# Minibinder mutations against an Acinetobacter abasic site processing protein

The target was the abasic site processing protein from Acinetobacter.

Target sequence: MCANYKPATLQQIHDLGLPKIPFEYQEEVYPSFQTPLLFKSDTGLEWRLVNFGLIPKWAENRDIAKHTYNARNETLLEKASFRDSLLKAKLGLIAVTEFYEAKYIHGKAQRWGVRRKDGQAFFIAALYEITKLNEEVIRSTCMITMDAIDYC

Starting minibinder: MKKEDRMKNYFLQAINAYEIFKRLAEKIKKLSKKRAKVDAEFEELLKVLFKPLKISDEDVEYDDKIAKKALDGDYKEFKKYFVIER

Backbone model:
């Protein structure tokens, strides 16, 4: 399960010929941090700064985002947090330089990363949601993962 | 989840978000009567997916083969494009 990653840099986004990210963002993102999300709007491709951890419309607060930053492709329709976003086709892309997994070896945390050898960014499929909490409109996302066993 | 199964998930995430989007698009099309909207939204996102891989339509088929090999436990193609390091 990917809990943290480095978003694509402005240079990587430029080299891909994508629209410029028009806001500042963290070099490394953890659950409940904000992160760039690429999606298609009525005017074309746009970037939004969104919460990493999907906040469904029925949520009463942001705490659920601690558990909703990854969604398994195989169970999306069965999970209350993700089903509505999928059925409404709220899809996007998370641009990544490198993503990480923490492993504990001999009681010490060790961080292992996955990145492209050629230094380019890559994309992970995402769902997003737009939720009103306490009169504030909050945008949020999750990464979609795929179990190898379910590949057809 | 076994370590090998997590590696397959990371491989699919890192190499071929196209396969994930393809499967999502089919799920939505089966469950929604809004196929034209789904196709329009996915077309722009699919173009973005091809940019870092410099993929033509023929190269999309190549990435699909990489994903299939990873599902069978063959990570040789994955290791050509990605590193796993401390």
């Amino acid at each position: 399960m990917c809990a943290n990653y480095k978003p694509a840099t402005l240079q990587q986004i430029h080299d891909l010929g994508l629209p410029k990210i028009p806001f500042e963002y963290q070099e490394e993102v953890y659950p409940s941090f904000q992160t760039p999300l690429l999606f298609k709007s009525d005017t074309g491709l746009e970037w939004r700064l969104v919460n990493f951890g999907l906040i469904p419309k029925w949520a009463e607060n942001r705490d659920i985002a601690k558990h909703t930053y990854n969604a398994r492709n195989e169970t999306l329709l069965e999970k209350a947090s993700f089903r509505d976003s999928l059925l409404k086709a709220k899809l996007g892309l998370i641009a990544v330089t490198e993503f990480y997994e923490a492993k504990y070896i001999h009681g010490k945390a060790q961080r292992w990363g996955v990145r492209r050898k050629d230094g380019q960014a890559f994309f992970i499929a995402a769902l997003y949601e737009i939720t009103k909490l306490n009169e504030e409109v909050i945008r949020s996302t999750c990464m979609i993962t795929m179990d190898a066993i379910d590949y057809c | 989840m076994k370590k090998e199964d997590r590696m397959k998930n990371y491989f699919l995430q890192a190499i071929n978000a196209y396969e994930i989007f393809k499967r999502l698009a089919e799920k939505i099309k089966k469950l929604s009567k809004k196929r034209a909207k789904v196709d329009a939204e996915f077309e722009e996102l699919l173009k973005v997916l091809f940019k870092p891989l410099k993929i033509s339509d023929e190269d999309v088929e190549y990435d699909d083969k990489i994903a299939k090999k990873a599902l069978d436990g063959d990570y040789k193609e994955f290791k050509k494009y990605f590193v796993i390091e401390r």

All structures and binding effects described here were computed, and none was measured.

## The helical face and the strand edge

Trial 1 changed the binder's leucine 12 to aspartate and arginine 86 to histidine, and the variant underperformed the starting design in silico. Leu12 had only grazed the target's Met146 and Ala148, while Arg86 had rested against its Gln110 and Trp112. The variant could not be placed reliably, so its contacts were unknown, and the starting design remained the reference.

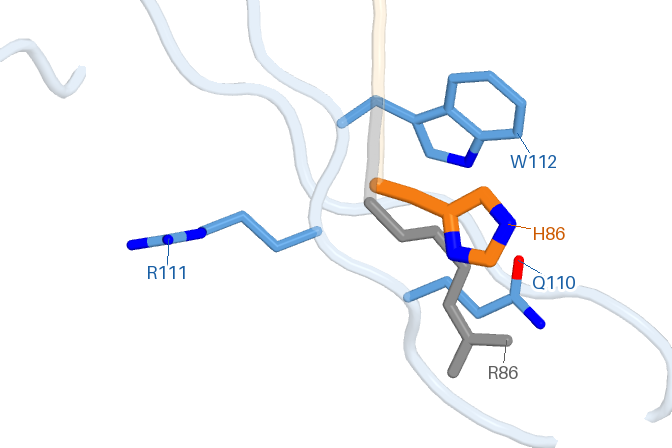
Arginine 86 to histidine near the target's Gln110, Arg111 and Trp112, with the old side chain gray, the new one orange and target residues blue. Dashes in these pictures mark polar contacts in a single prediction; a bond that most other predictions lack is treated as absent in the text.

Trial 2, tyrosine 10 to lysine with leucine 24 to arginine, was predicted to weaken binding. Tyr10 had lain against the target's Phe99 and Glu101, and Leu24 against its Leu86 and Ile144. No dependable complex emerged, perhaps because charged side chains suited these largely nonpolar contacts poorly.

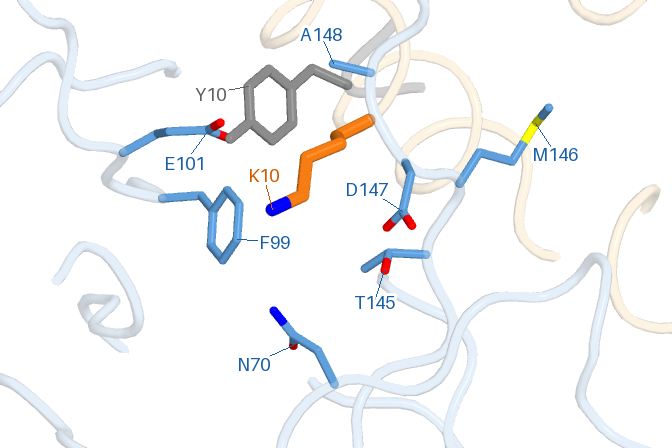
Tyrosine 10 to lysine, with target residues including Phe99 and Glu101.

Phenylalanine 42 to arginine and lysine 79 to tyrosine came out behind in the prediction for trial 3. Phe42 had no persistent target contact, and Lys79 had bonded to the target's Lys117 through its own backbone. These contacts did not explain the result, and the variant's placement was uncertain.

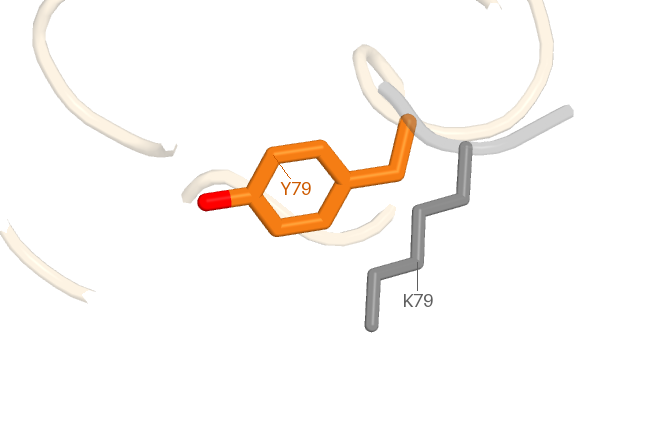
Lysine 79 to tyrosine, with no target residue near enough to be drawn.

Trial 4 combined phenylalanine 21 to leucine with tyrosine 81 to phenylalanine and left predicted binding about unchanged. Phe21 had touched the target's Leu91, Leu93 and Ala125, whereas the smaller leucine reached only Ala125. Phe81 kept the backbone hydrogen bond to the target's Lys117. New contacts elsewhere, including the binder's Met7 on the target's Trp112, may have offset the losses. The reference was retained.

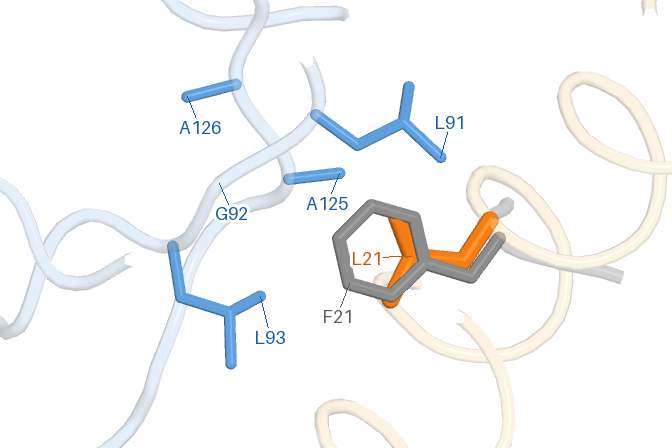
Phenylalanine 21 to leucine beside the target's Leu91, Leu93 and Ala125.

In trial 5, isoleucine 20 to lysine and phenylalanine 82 to glutamate gave a predicted loss. Ile20 had nestled against the target's Ala125, Ile144 and Met146, and Phe82 against its Arg115, Arg116 and Phe122. The variant had no trustworthy binding arrangement. Either new charge could have been costly among nonpolar groups, even with arginines available to the glutamate.

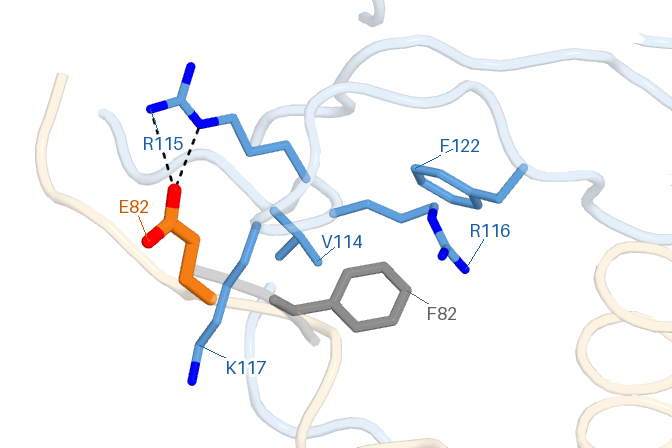
Phenylalanine 82 to glutamate near the target's Arg115, Arg116 and Phe122.

Trial 6, leucine 71 to isoleucine with valine 83 to isoleucine, finished roughly level with the reference in silico and was not carried forward. Position 71 lost its contact with the target's Tyr151. Ile83 reproduced valine's backbone pairing with the target's Arg115 and its packing on Arg115 and Lys117, as might be expected of another β-branched residue in a strand.

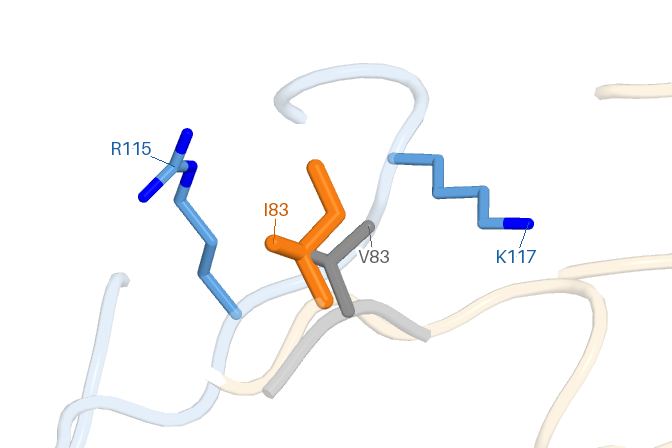
Valine 83 to isoleucine beside the target's Arg115 and Lys117.

## Helix 2 and its surroundings

The variant in trial 7, with isoleucine 20 to phenylalanine and leucine 71 to proline, was expected to be a weaker binder. Its position on the target was unresolved. A ring may have crowded the space Ile20 had occupied beside the target's Ala125 and Ile144, or proline may have distorted the binder's helix 4, where Leu71 had met the target's Tyr151.

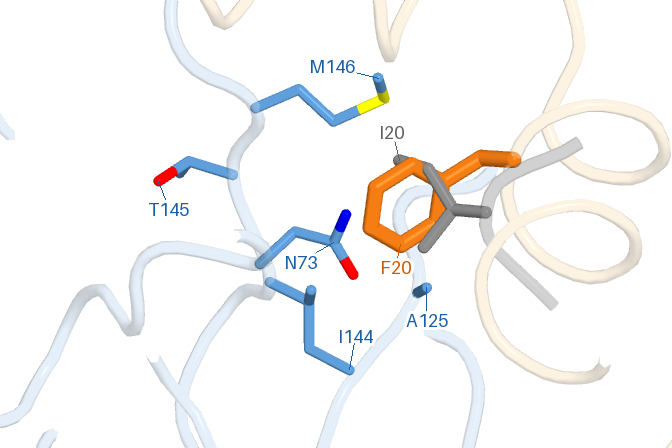
Isoleucine 20 to phenylalanine among the target's Ala125, Ile144 and Met146.

Trial 8 changed alanine 14 to leucine and lysine 27 to leucine, and it underperformed in silico. Ala14 had sat against the target's Phe99 and Phe122, possibly with little room to spare. Lys27 had hydrogen-bonded to the target's Asn73, which a leucine side chain cannot do. With no reliable complex, neither explanation could be checked.

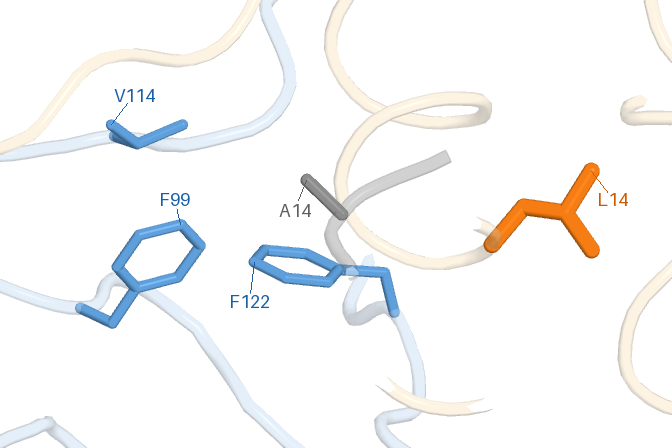
Alanine 14 to leucine near the target's Phe99 and Phe122, with the variant laid onto the earlier design's pose.

Phenylalanine 21 to leucine returned in trial 9, now with aspartate 64 to leucine, and the pair was predicted to weaken binding. No convincing arrangement was found. The loss of the ring beside the target's Leu91 and Leu93 had been tolerated in trial 4, so suspicion fell on position 64 or the combination, although Asp64 had made no lasting target contact.

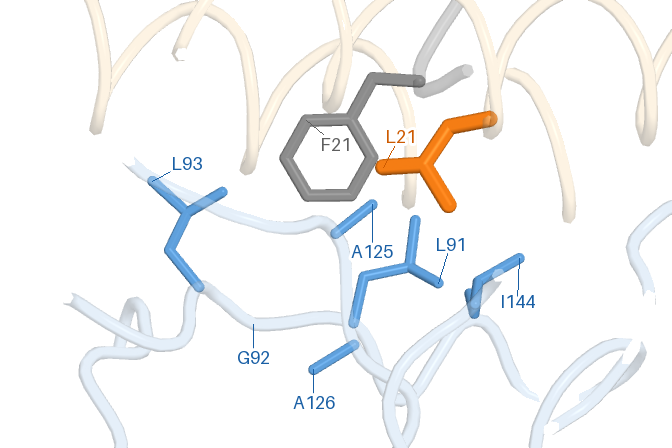
Phenylalanine 21 to leucine near the target's Leu91, Leu93 and Ala125, with the variant superimposed on the earlier design's pose.

Trial 10, leucine 31 to lysine with tyrosine 81 to isoleucine, came out ahead in the prediction and became the reference. Lys31 gave up leucine's contacts with the target's Leu77 and Leu87, while Ile81 preserved the backbone bond to its Lys117. The binder shifted, bringing its Leu24 against the target's Asn73 and Leu76, and its Ile28 against the target's Leu87. Since neither mutated residue gained a contact, the benefit may have come from this repositioning.

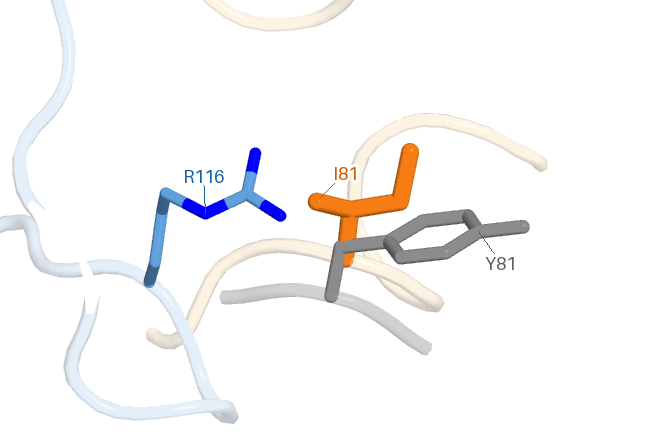
Tyrosine 81 to isoleucine next to the target's Arg116.

## Helix 3 and the adjoining surface

Trial 11 introduced asparagine 9 to lysine, lysine 37 to glutamate, leucine 49 to tyrosine and lysine 79 to glutamate. The variant outperformed the reference in silico, and all four mutations were kept as the binder shifted again. Leu49 had touched the target's Leu45 and Leu93. Tyr49 also reached its Phe39, Lys40, Leu91 and Gly92, and hydrogen-bonded to the backbone of Lys40 and Leu91. A ring with a polar tip seemed well matched to a nonpolar site with accessible backbone groups.

Lys9 also formed a salt bridge with the target's Glu101, Glu37 lost lysine's contacts with the target's Lys88 and Ala89, and Glu79 kept the backbone bond to the target's Lys117. No single mutation could be credited.

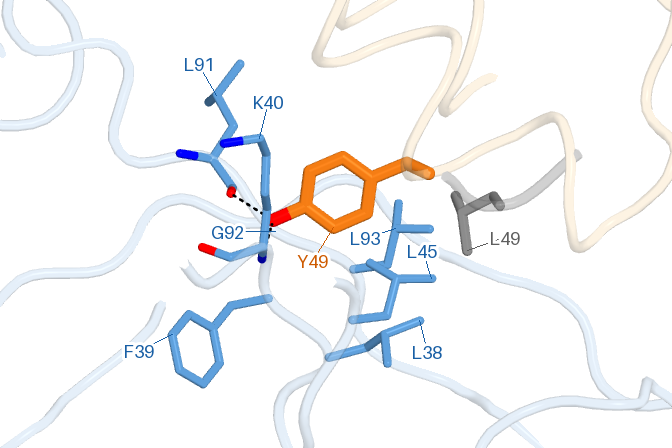
Leucine 49 to tyrosine among the target's Phe39, Lys40, Leu45, Leu91 and Leu93.

Made alone in trial 12, leucine 24 to lysine produced a large predicted loss. In the reference, Leu24 lay against the target's Leu86 and Leu91, and the variant could not be positioned with confidence. Burying a charge between leucines was the likely cost, consistent with the arginine in trial 2.

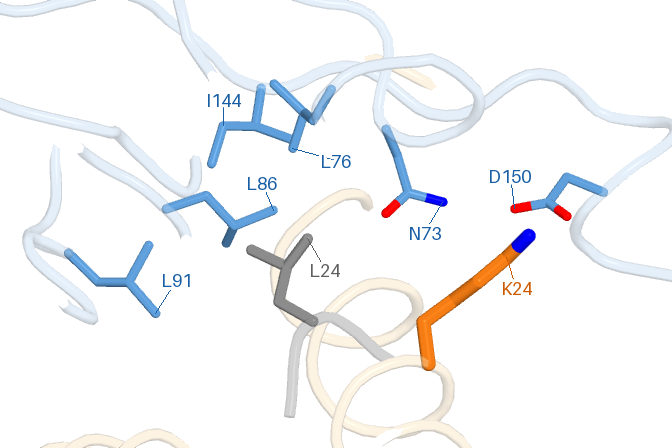
Leucine 24 to lysine near the target's Leu86 and Leu91, with the variant overlaid on the earlier design's pose.

## Helix 1 and the following loop

In trial 13, arginine 6 to phenylalanine was predicted to strengthen binding and was adopted. Arg6 had by then been resting against the target's Lys103, another positive residue. Phe6 instead settled on the target's Glu101, Trp112, Gly113 and Val114, and the binder's Met1 gained contacts with Glu101 and Trp112 too. This isolated mutation suggested that the surface around the tryptophan suited an aromatic ring better than a charge.

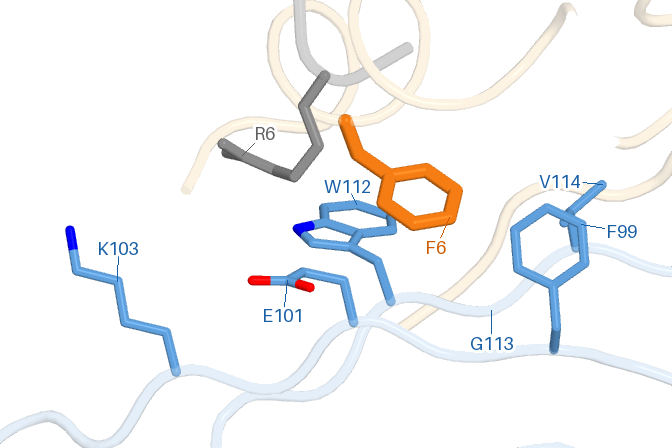
Arginine 6 to phenylalanine near the target's Glu101, Lys103, Trp112 and Val114.

Glutamine 13 to glycine and isoleucine 20 to threonine gave a predicted gain in trial 14, establishing a new reference. Gln13 had touched the target's Thr145 and bonded to its Met146 backbone, whereas Gly13 only brushed that region. Thr20 stayed on the target's Ala125 and exchanged Met146 for Ile144. Elsewhere, the binder's Lys8 and Lys9 gained backbone hydrogen bonds to the target's Ala148 and Arg72, respectively. Smaller residues may have allowed a closer fit, in keeping with the losses involving lysine and phenylalanine at position 20, but the two contributions were not separated.

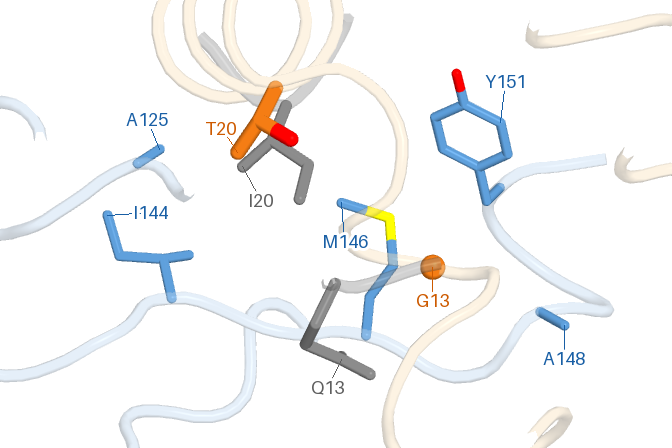
Glutamine 13 to glycine and isoleucine 20 to threonine near the target's Ala125, Ile144 and Met146, with the old binder laid onto the new pose.

## Side chains across the helical face

Trial 15 combined leucine 24 to alanine, isoleucine 28 to valine, phenylalanine 42 to tyrosine and tyrosine 49 to phenylalanine, and fell far behind in the prediction. On the target, Ala24 kept Leu86 but lost Leu91, Val28 left Leu86 and only skimmed Leu87, and Tyr42 lost phenylalanine's contacts with Ala89 and Leu91. Phe49, lacking the hydroxyl, lost the backbone hydrogen bonds and touched only the target's Leu93 and Phe123. The binder shifted, and thinner packing and missing bonds could both have contributed.

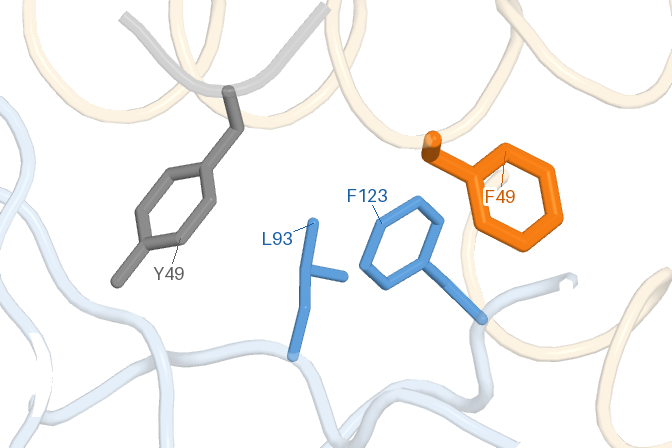
Tyrosine 49 to phenylalanine beside the target's Leu93 and Phe123, with the old binder superimposed on the new pose.

With only valine 38 to arginine, the trial 16 variant was expected to be a much weaker binder. Val38 had no regular target contact, and Arg38 gained a hydrogen bond to the backbone of the target's Leu87. However, the binder's Tyr10, Ile15 and Leu24 lost contact with the target's Phe99, Tyr151 and Leu91, respectively. The long, charged side chain may have disturbed the binder's own packing or its seating on the target.

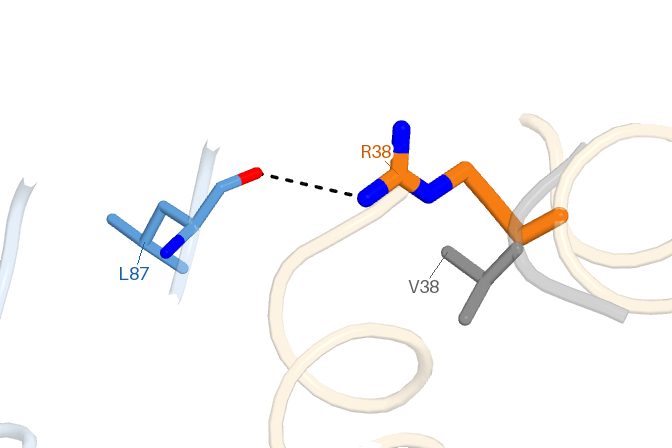
Valine 38 to arginine beside the target's Leu87.

Trial 17, tyrosine 10 to arginine with lysine 27 to arginine, underperformed by a wide margin in silico. Arg10 formed a salt bridge with the target's Glu101 but surrendered tyrosine's packing on its Met1 and Phe99. Arg27 kept the backbone bond to the target's Asn73, added another to its side chain and reached its Glu74. The missing ring seemed the likelier cause, echoing trial 2, although neither trial isolated position 10.

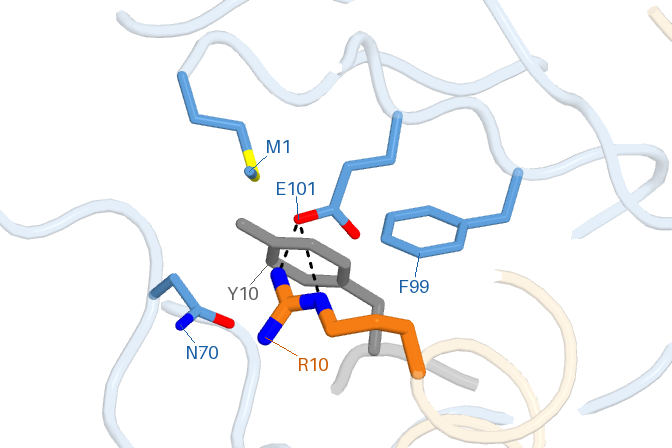
Tyrosine 10 to arginine near the target's Met1, Phe99 and Glu101.

## The complex and the target's preferences

The best design was the reference from trial 14, which also carried the mutations of trials 10, 11 and 13. It far outperformed the starting design in silico, and its interface was predicted with confidence.

Final minibinder: MKKEDFMKKYFLGAINAYETFKRLAEKIKKKSKKRAEVDAEFEELLKVYFKPLKISDEDVEYDDKIAKKALDGDYKEFEKIFVIER

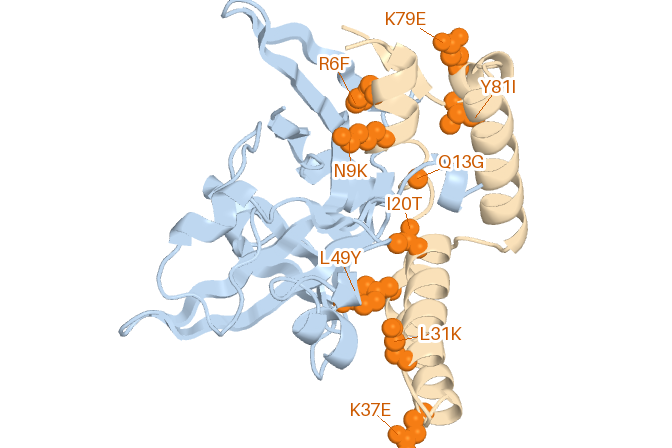
The whole final complex, with the target pale blue, the binder pale orange and side chains that differ from the start shown as orange spheres.

The predictions favored aromatic residues at binder positions 6 and 10, covering the target's Phe99, Glu101 and Trp112, and a tyrosine at 49 that both packed and bonded to the backbone of the target's Lys40 and Leu91. They also favored leucine at 24 against the target's Leu86 and Leu91, supported by nonpolar residues at 21, 28 and 42, with compact residues at 13, 14 and 20 and a hydrogen-bond donor at 27 for the target's Asn73. Binder positions 81, 83 and 85 bonded through their backbone to the target's Lys117, Arg115 and Gly113, and the first two tolerated other hydrophobic side chains.

The clearest mutations to avoid were lysine at 24 and arginine at 38, each a large predicted loss alone. Combined mutations argued less firmly against positive charge at 10, bulk at 14 or 20, glutamate at 82 and removal of the hydroxyl at 49. New polar contacts did not guarantee a predicted gain when nonpolar packing was lost.